# Shaping a minibinder for ABC-three component system middle component 7

How can a small protein hold a surface that is part greasy helix and part loop? Nonpolar side chains need snug partners, while backbone groups and charges need hydrogen bonds to replace the water they lose. ABC-three component system middle component 7, from Gammaproteobacteria, posed this problem for a 93-residue minibinder. No binding measurements were used here; every structure and effect is a prediction.

The target, possibly one domain of the full protein: MITPTKSTPLKDSILFKMISILEKDFSKCTVHELYEMTKNDFSIVDDFLLSLDVLYILNLIEFNSDEETITKC

The starting binder: QKEVEFKIEEDDDGNIHFIIEALDSSSPSDSRGAKLLIILAADLGAESIEISKNRLNITFSSDTYEEIMRELGSARRFELVMLLIEKLYIKLQ

Here is the predicted structure of the unmutated complex.
């Protein structure tokens, strides 16, 4: 059994940060552009990157490494 | 391909259980979708996460569940959450 301890507000959770990214008006943009659009919702860049990784795993975004771009699916 | 049953149940105390059961003796905690669900649930403040041989039971207190629903608060955010749940459900299949 795992008994997690929650001390972070819900708006700072990964789920709500993922929602914050998906709410932005983009179809394709660079990772840098997306971060600039969302940086008020993230206190550290690591949380932004984790949120993108989960969205990618769920096939909600696509990443082009050559262009460093994200496409909303 | 894994065979799992996914259920959401409210207990007598009002706590919400997200239950994943493996129908074929494989551990549901080994699936990519289950691992993701555990990470997201822990981050949202799940009261407990119980892992057994063929069952994963994620429990939210009624207070935490109500807070999550309050924070959603809009049809746009609700639609995004439903999309996320749908994608997660696909990963559990």
């Amino acid at each position: 059994m795992i008994t997690p301890t929650k001390s972070t507000p819900l708006k700072d959770s990964i789920l709500f940060k993922m929602i914050s990214i998906l709410e932005k008006d983009f179809s394709k943009c660079t990772v840098h552009e997306l971060y600039e659009m969302t940086k008020n919702d993230f206190s550290i860049v690591d949380d932004f990157l984790l949120s993108l990784d989960v969205l990618y795993i769920l096939n909600l975004i696509e990443f082009n490494s050559d262009e460093e771009t994200i496409t909303k699916c | 391909q894994k065979e799992v049953e996914f259920k959401i149940e409210e207990d007598d105390d009002g706590n919400i259980h997200f239950i994943i059961e493996a129908l074929d003796s494989s551990s549901p905690s080994d699936s990519r979708g289950a691992k993701l669900l555990i990470i997201l649930a822990a981050d949202l403040g799940a009261e407990s996460i119980e892992i057994s041989k063929n069952r994963l039971n994620i429990t939210f207190s009624s207070d935490t569940y109500e807070e999550i629903m309050r924070e959603l608060g809009s049809a746009r955010r609700f639609e995004l959450v439903m999309l996320l749940i749908e994608k997660l459900y696909i990963k559990l299949q």

The binder faced the target's N-terminal loops with its first helix and third strand, and the target's helices with all three of its own. Each round was built on, and compared with, the best design so far.

## Round 1: E47S

Binder E47, in the third strand, only grazed target T3 and P4. Changing it to serine had a negative predicted effect, and the mutation was dropped. The variant could not be placed reliably on the target, and such faint original contacts do not explain why.

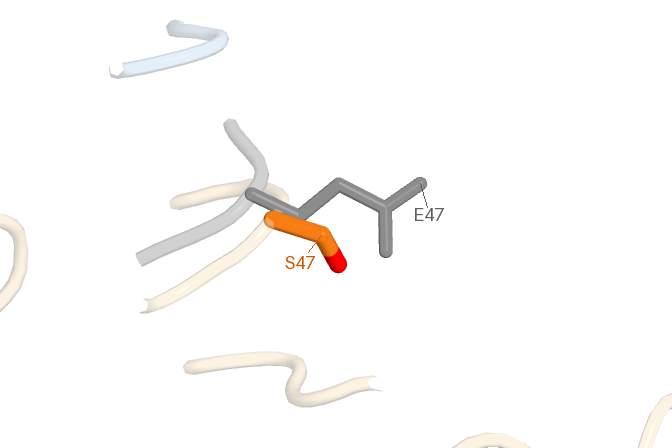
E47S in close-up, with the old side chain gray and the new one orange; target residues, blue in these views, are too distant to appear here. Each close-up shows one of several predicted models, with close polar atoms joined by dashes; the discussion ignores those that don't recur across predictions.

## Round 2: D43L, E67F, R76T and R77M

Binder D43, in the first helix, hydrogen-bonded to target K6 and I14 and lay against S13. E67, in the second helix, touched target L10. In the third, R76 brushed target E23, while R77 lay on I19 and formed a salt bridge with E23.

The predicted effect was negative, and the starting design stayed. No dependable binding arrangement emerged. Losing polar partners may have mattered, but no single mutation can be blamed.

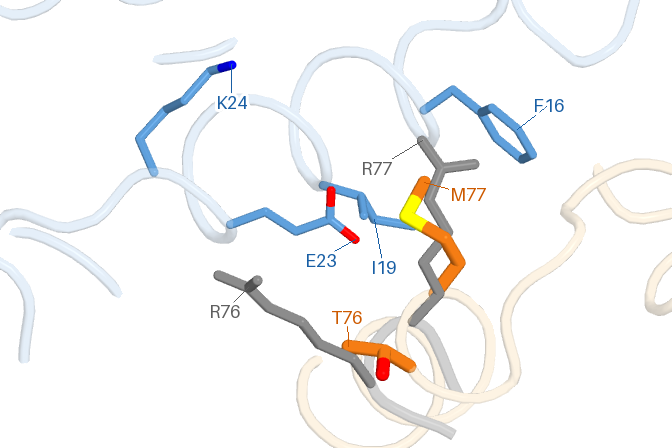
R77M and R76T beside target F16, I19, E23 and K24.

## Round 3: E71Y

In the second helix, binder E71 rested against target L10 and F16. Tyrosine was set aside after a negative predicted effect. Its placement was uncertain, so it remained unclear why a ring fared poorly beside these nonpolar residues.

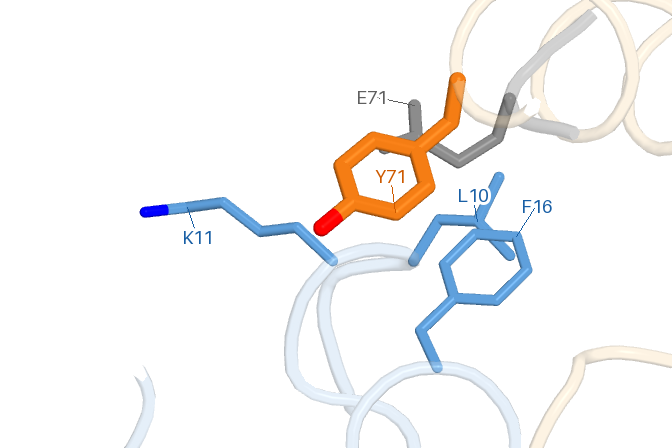
E71Y with target L10, K11 and F16.

## Round 4: L80Q

Binder L80, in the third helix, lightly touched target I19, L22 and E23. With glutamine, the predicted effect was negative, and leucine stayed. The modelled complex was unreliable, but a polar amide plausibly suited the two aliphatic neighbors less well.

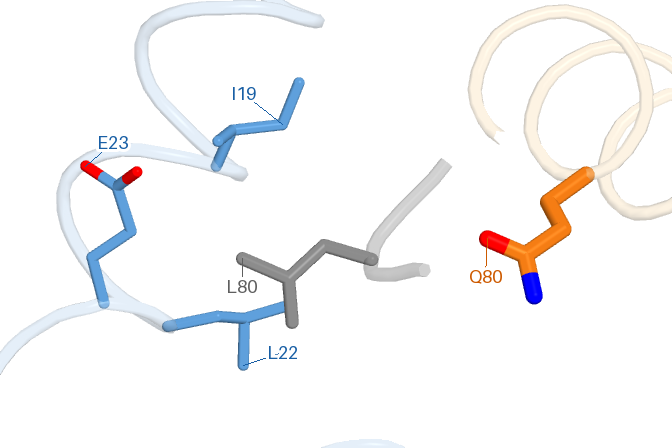
L80Q overlaid on the earlier complex, near target I19, L22 and E23.

## Round 5: I49V

Binder I49, in the third strand, made a backbone-to-backbone hydrogen bond with target I2 and leaned on P4. Valine had a strongly positive predicted effect and was carried forward.

V49 kept both interactions, while the interface shifted around it. Binder I38 reached target I2, S48 reached M1, and L40 moved from I14 to L15, although D43 lost its hold on I14. Valine favors strands just as isoleucine does, and one carbon fewer may have let the target's N-terminus settle better.

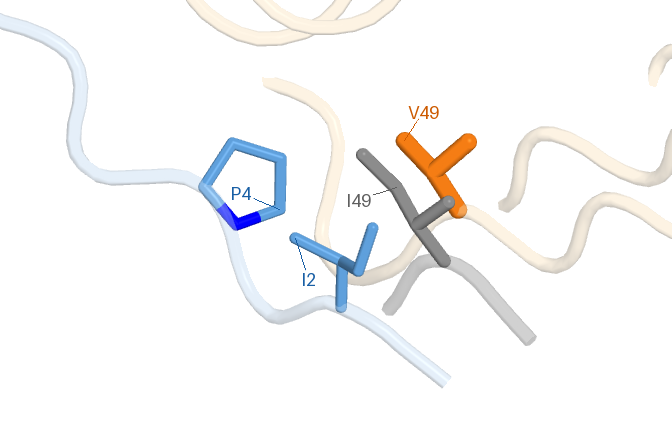
I49V near target I2 and P4, with the old binder overlaid on the new complex.

## Round 6: L40V

Binder L40, in the first helix, now sat against target L15 and M18. The predicted effect of valine was positive, so it joined the best design so far. V40 kept L15 but gave up M18, a loss that does not account for the improvement.

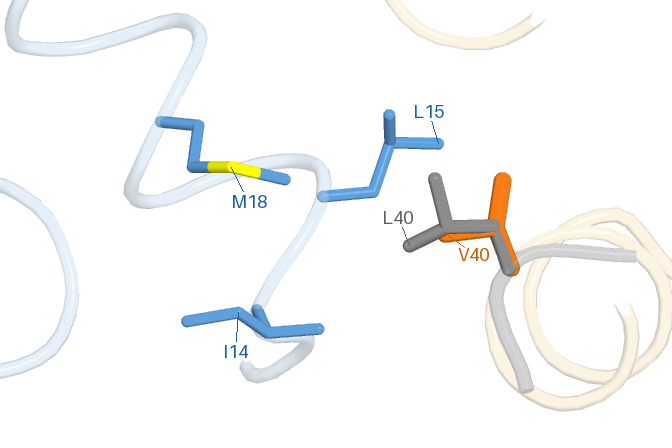
L40V facing target I14, L15 and M18.

## Round 7: L83W

From the third helix, binder L83 contacted target L60. Tryptophan gave a negative predicted effect and was discarded.

W83 reached target L22 as well as L60, binder V81 met I19, and K91 replaced K87 against L58. The bulky ring may have nudged the helix into a poorer fit despite the added contact.

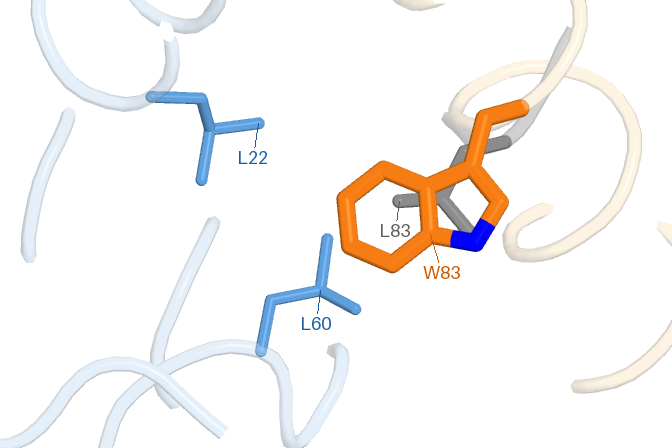
W83 and the leucine it replaced, beside target L22 and L60.

## Round 8: D43P, S48N, L72V and L80A

Binder D43 touched target S13, S48 touched M1, and L72, in the second helix, touched F16. L80 by now lay firmly across I19, L22 and E23.

Together the mutations had a strongly negative predicted effect, and none was kept. No trustworthy complex was found. Proline can disrupt a helix, and shortening two leucines removes nonpolar surface, but these possible causes were not separated.

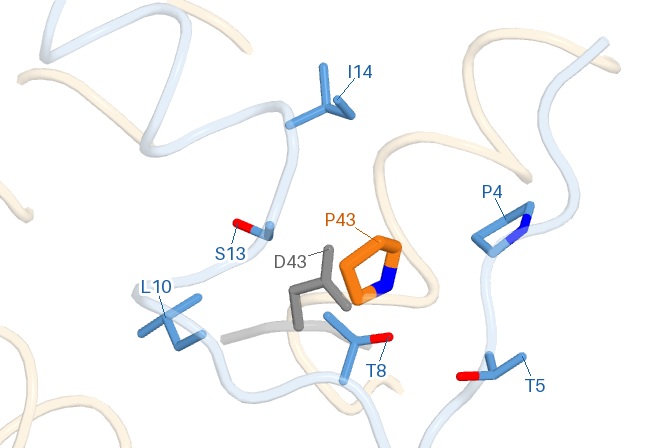
D43P among target P4, T5, T8, L10, S13 and I14.

## Round 9: R77F

Binder R77 still lay along target I19 and paired with E23. For phenylalanine the predicted effect was strongly negative, so arginine remained.

The variant lacked a credible placement. Arginine offers both a hydrocarbon stem for I19 and a positive tip for E23, whereas phenylalanine cannot form a salt bridge. That loss was a likely cause, consistent with round 2, which included R77M.

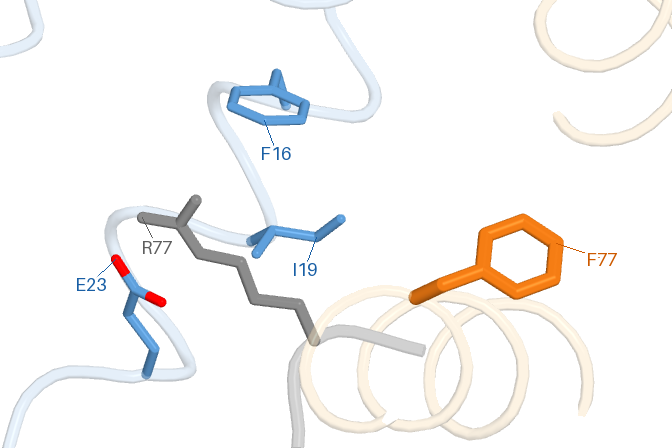
R77F overlaid on the earlier complex, by target F16, I19 and E23.

## Round 10: D43V, V49I, S62A and L88A

Binder D43 contacted target S13, and V49 held I2 and P4. S62, in the second helix, had no lasting target contact, while L88, in the third, lay on L58. The predicted effect was about neutral, and the best design so far was unchanged.

V43 added target L10 and L15, and I49 kept the backbone bond while also packing against I2. A62 stayed clear of the target, and A88 scarcely reached L58. Elsewhere, binder L36 met L58, A41 met P4 and L72 met L10. Since this set undid round 5 without a net cost, either other mutations compensated or valine's advantage depended on context.

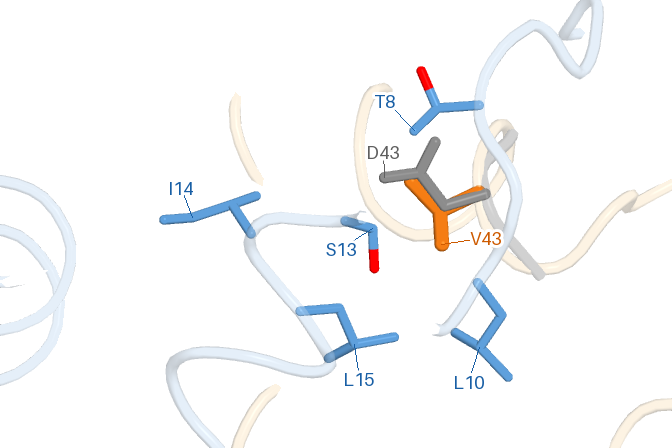
D43V with target T8, L10, S13, I14 and L15.

## Round 11: V40F

Binder V40 touched only target L15. Phenylalanine brought a positive predicted effect and was adopted.

F40 spanned target I14, L15 and M18. Binder L44 and L72 gained L10, and R76 hydrogen-bonded to the backbone of L22, though L83 lost L60. The flat ring probably covered this nonpolar patch more fully. Yet valine had also outperformed leucine, so shape seemed to matter more than size alone.

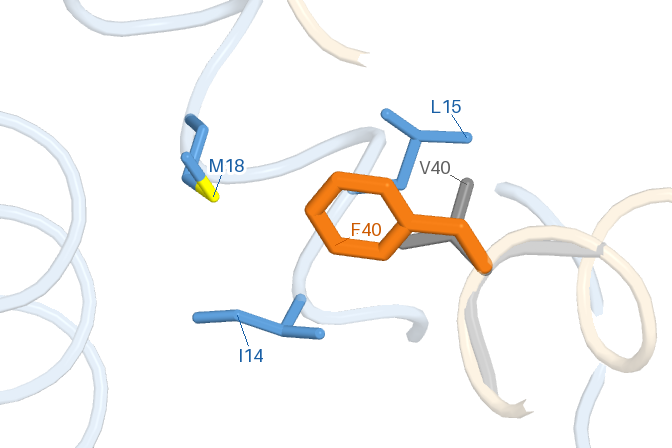
V40F against target I14, L15 and M18.

## Round 12: R76A

Besides bonding to the backbone of target L22, binder R76 touched E23 and sat near the like charge of target K72. Alanine's predicted effect was roughly neutral, and arginine stayed. A76 made no persistent contact, so relief from repulsion may have offset the lost interactions.

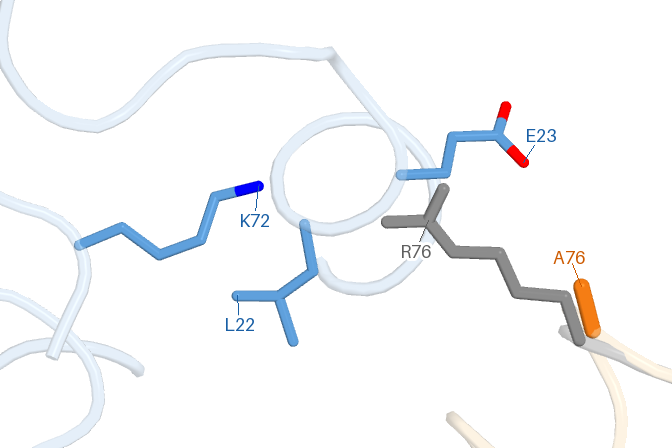
R76A near target L22, E23 and K72.

## Round 13: S25P, A42G, K87N and L88A

Binder S25, in a loop, had no stable target contact, and A42, in the first helix, skimmed target P4, T5 and K6. In the third helix, K87 lay on target L60 and L88 on L58. The predicted effect was positive, and all four mutations were carried forward.

P25, G42 and N87 behaved much like their predecessors, while A88 largely withdrew from L58. Binder L36 gained target V54 and L58, and F40 traded I14 for L58; R76 lost its bond to L22. Trimming position 88 may have made room for the first helix, since L36 also reached L58 in round 10, but no mutation could be credited alone.

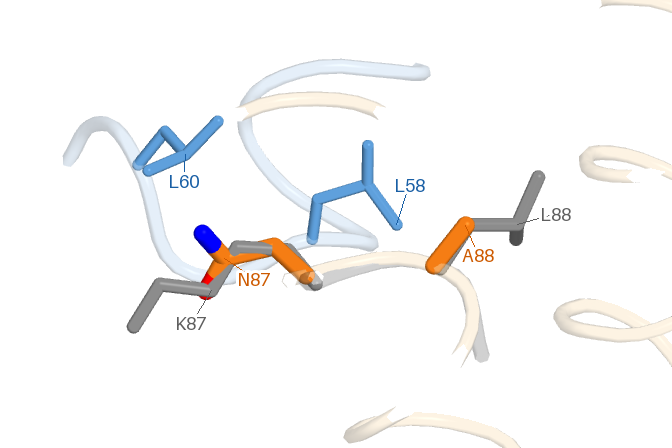
K87N and L88A alongside target L58 and L60.

## Round 14: Q1H

The binder's N-terminal Q1 had no regular contact with the target. Histidine was essentially neutral in predicted effect and was not kept. It too stayed off the interface, which likely explained the indifference.

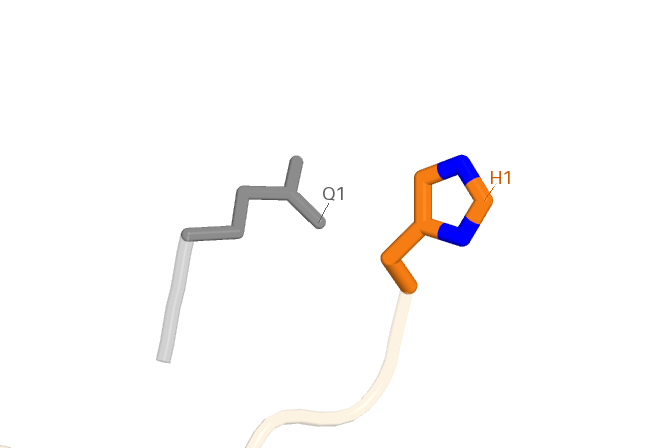
Q1H, with the old binder overlaid on the new complex and no target residue near enough to show.

## Round 15: I38M, L44E, A46D and R76L

In the first helix, binder I38 touched target I2, and L44 touched L10 and L15. A46, in the following loop, grazed P4. R76 lay against target E23 and bonded to its backbone, still near K72.

A strongly negative predicted effect ruled out the set, and its position on the target was uncertain. Putting the charge of L44E against two leucines was a plausible cause, though it was never tested alone.

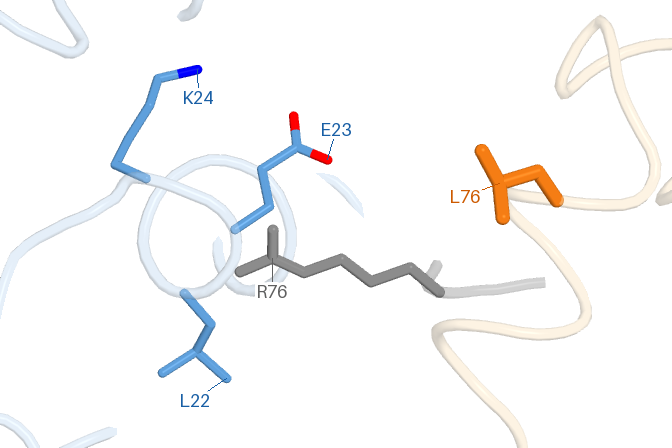
R76L overlaid on the earlier complex, near target L22, E23 and K24.

## Round 16: A41M, G42Y, G45E and S48L

Binder A41, in the first helix, rested on target P4, and G42 skimmed P4, T5 and K6. G45, in the next loop, brushed K6, while S48 touched M1. The predicted effect was strongly negative, and the mutations were rejected.

E45 gained target T5 and K6, including a hydrogen bond to the K6 backbone, but M41 and L48 lost steady contact and Y42 only grazed S7. Binder I38 lost I2, L44 lost L10, and the backbone bond between V49 and target I2 disappeared. The larger side chains together probably pushed the target's N-terminus away.

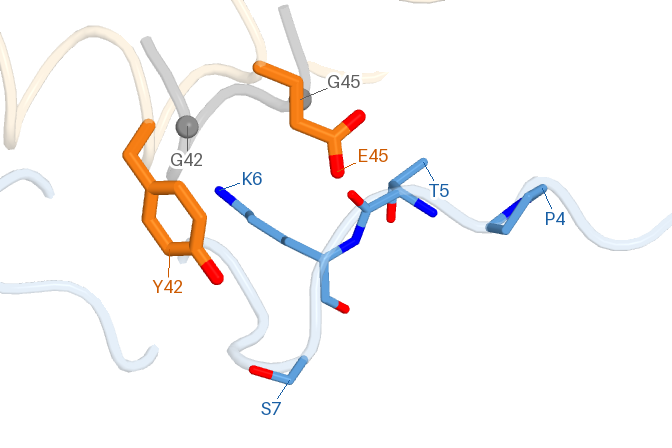
G42Y and G45E beside target P4, T5, K6 and S7.

## What this target wants from a binder

The best design overall came from round 13 and carried S25P, L40F, A42G, I49V, K87N and L88A. It was predicted to be far better than the start, with a confidently modelled interface.

Its sequence: QKEVEFKIEEDDDGNIHFIIEALDPSSPSDSRGAKLLIIFAGDLGAESVEISKNRLNITFSSDTYEEIMRELGSARRFELVMLLIENAYIKLQ

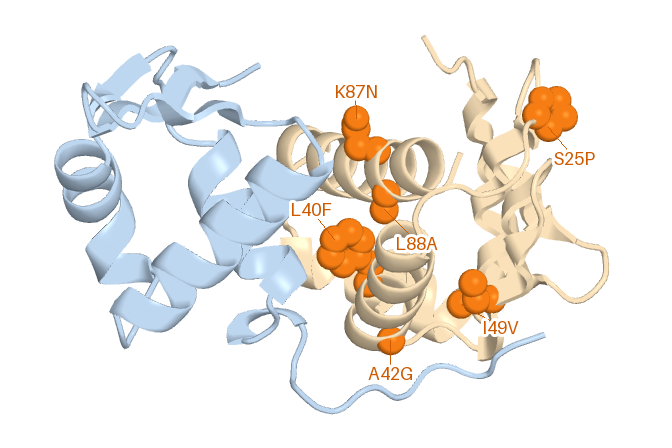
The final complex, with the target pale blue, the binder pale orange and side chains that differ from the start as orange spheres.

At the target's N-terminus, the predictions favored a compact binder V49 pairing backbones with I2, supported by I38 on I2 and small residues at 41, 42, 45 and 48. Across the nonpolar helices, they favored an aromatic F40 on target L15, M18 and L58. Aliphatic binder L36, L44, L72, L80 and L84 completed this surface, although most were never varied alone. At the edge, they favored a positive R77 spanning target I19 and E23, whereas R76 appeared dispensable.

The predictions argued against rings at binder positions 71, 77 and 83, glutamine at 80, and serine at 47. More tentatively, they disfavored charge at 44 and bulk beside the target's N-terminal loop.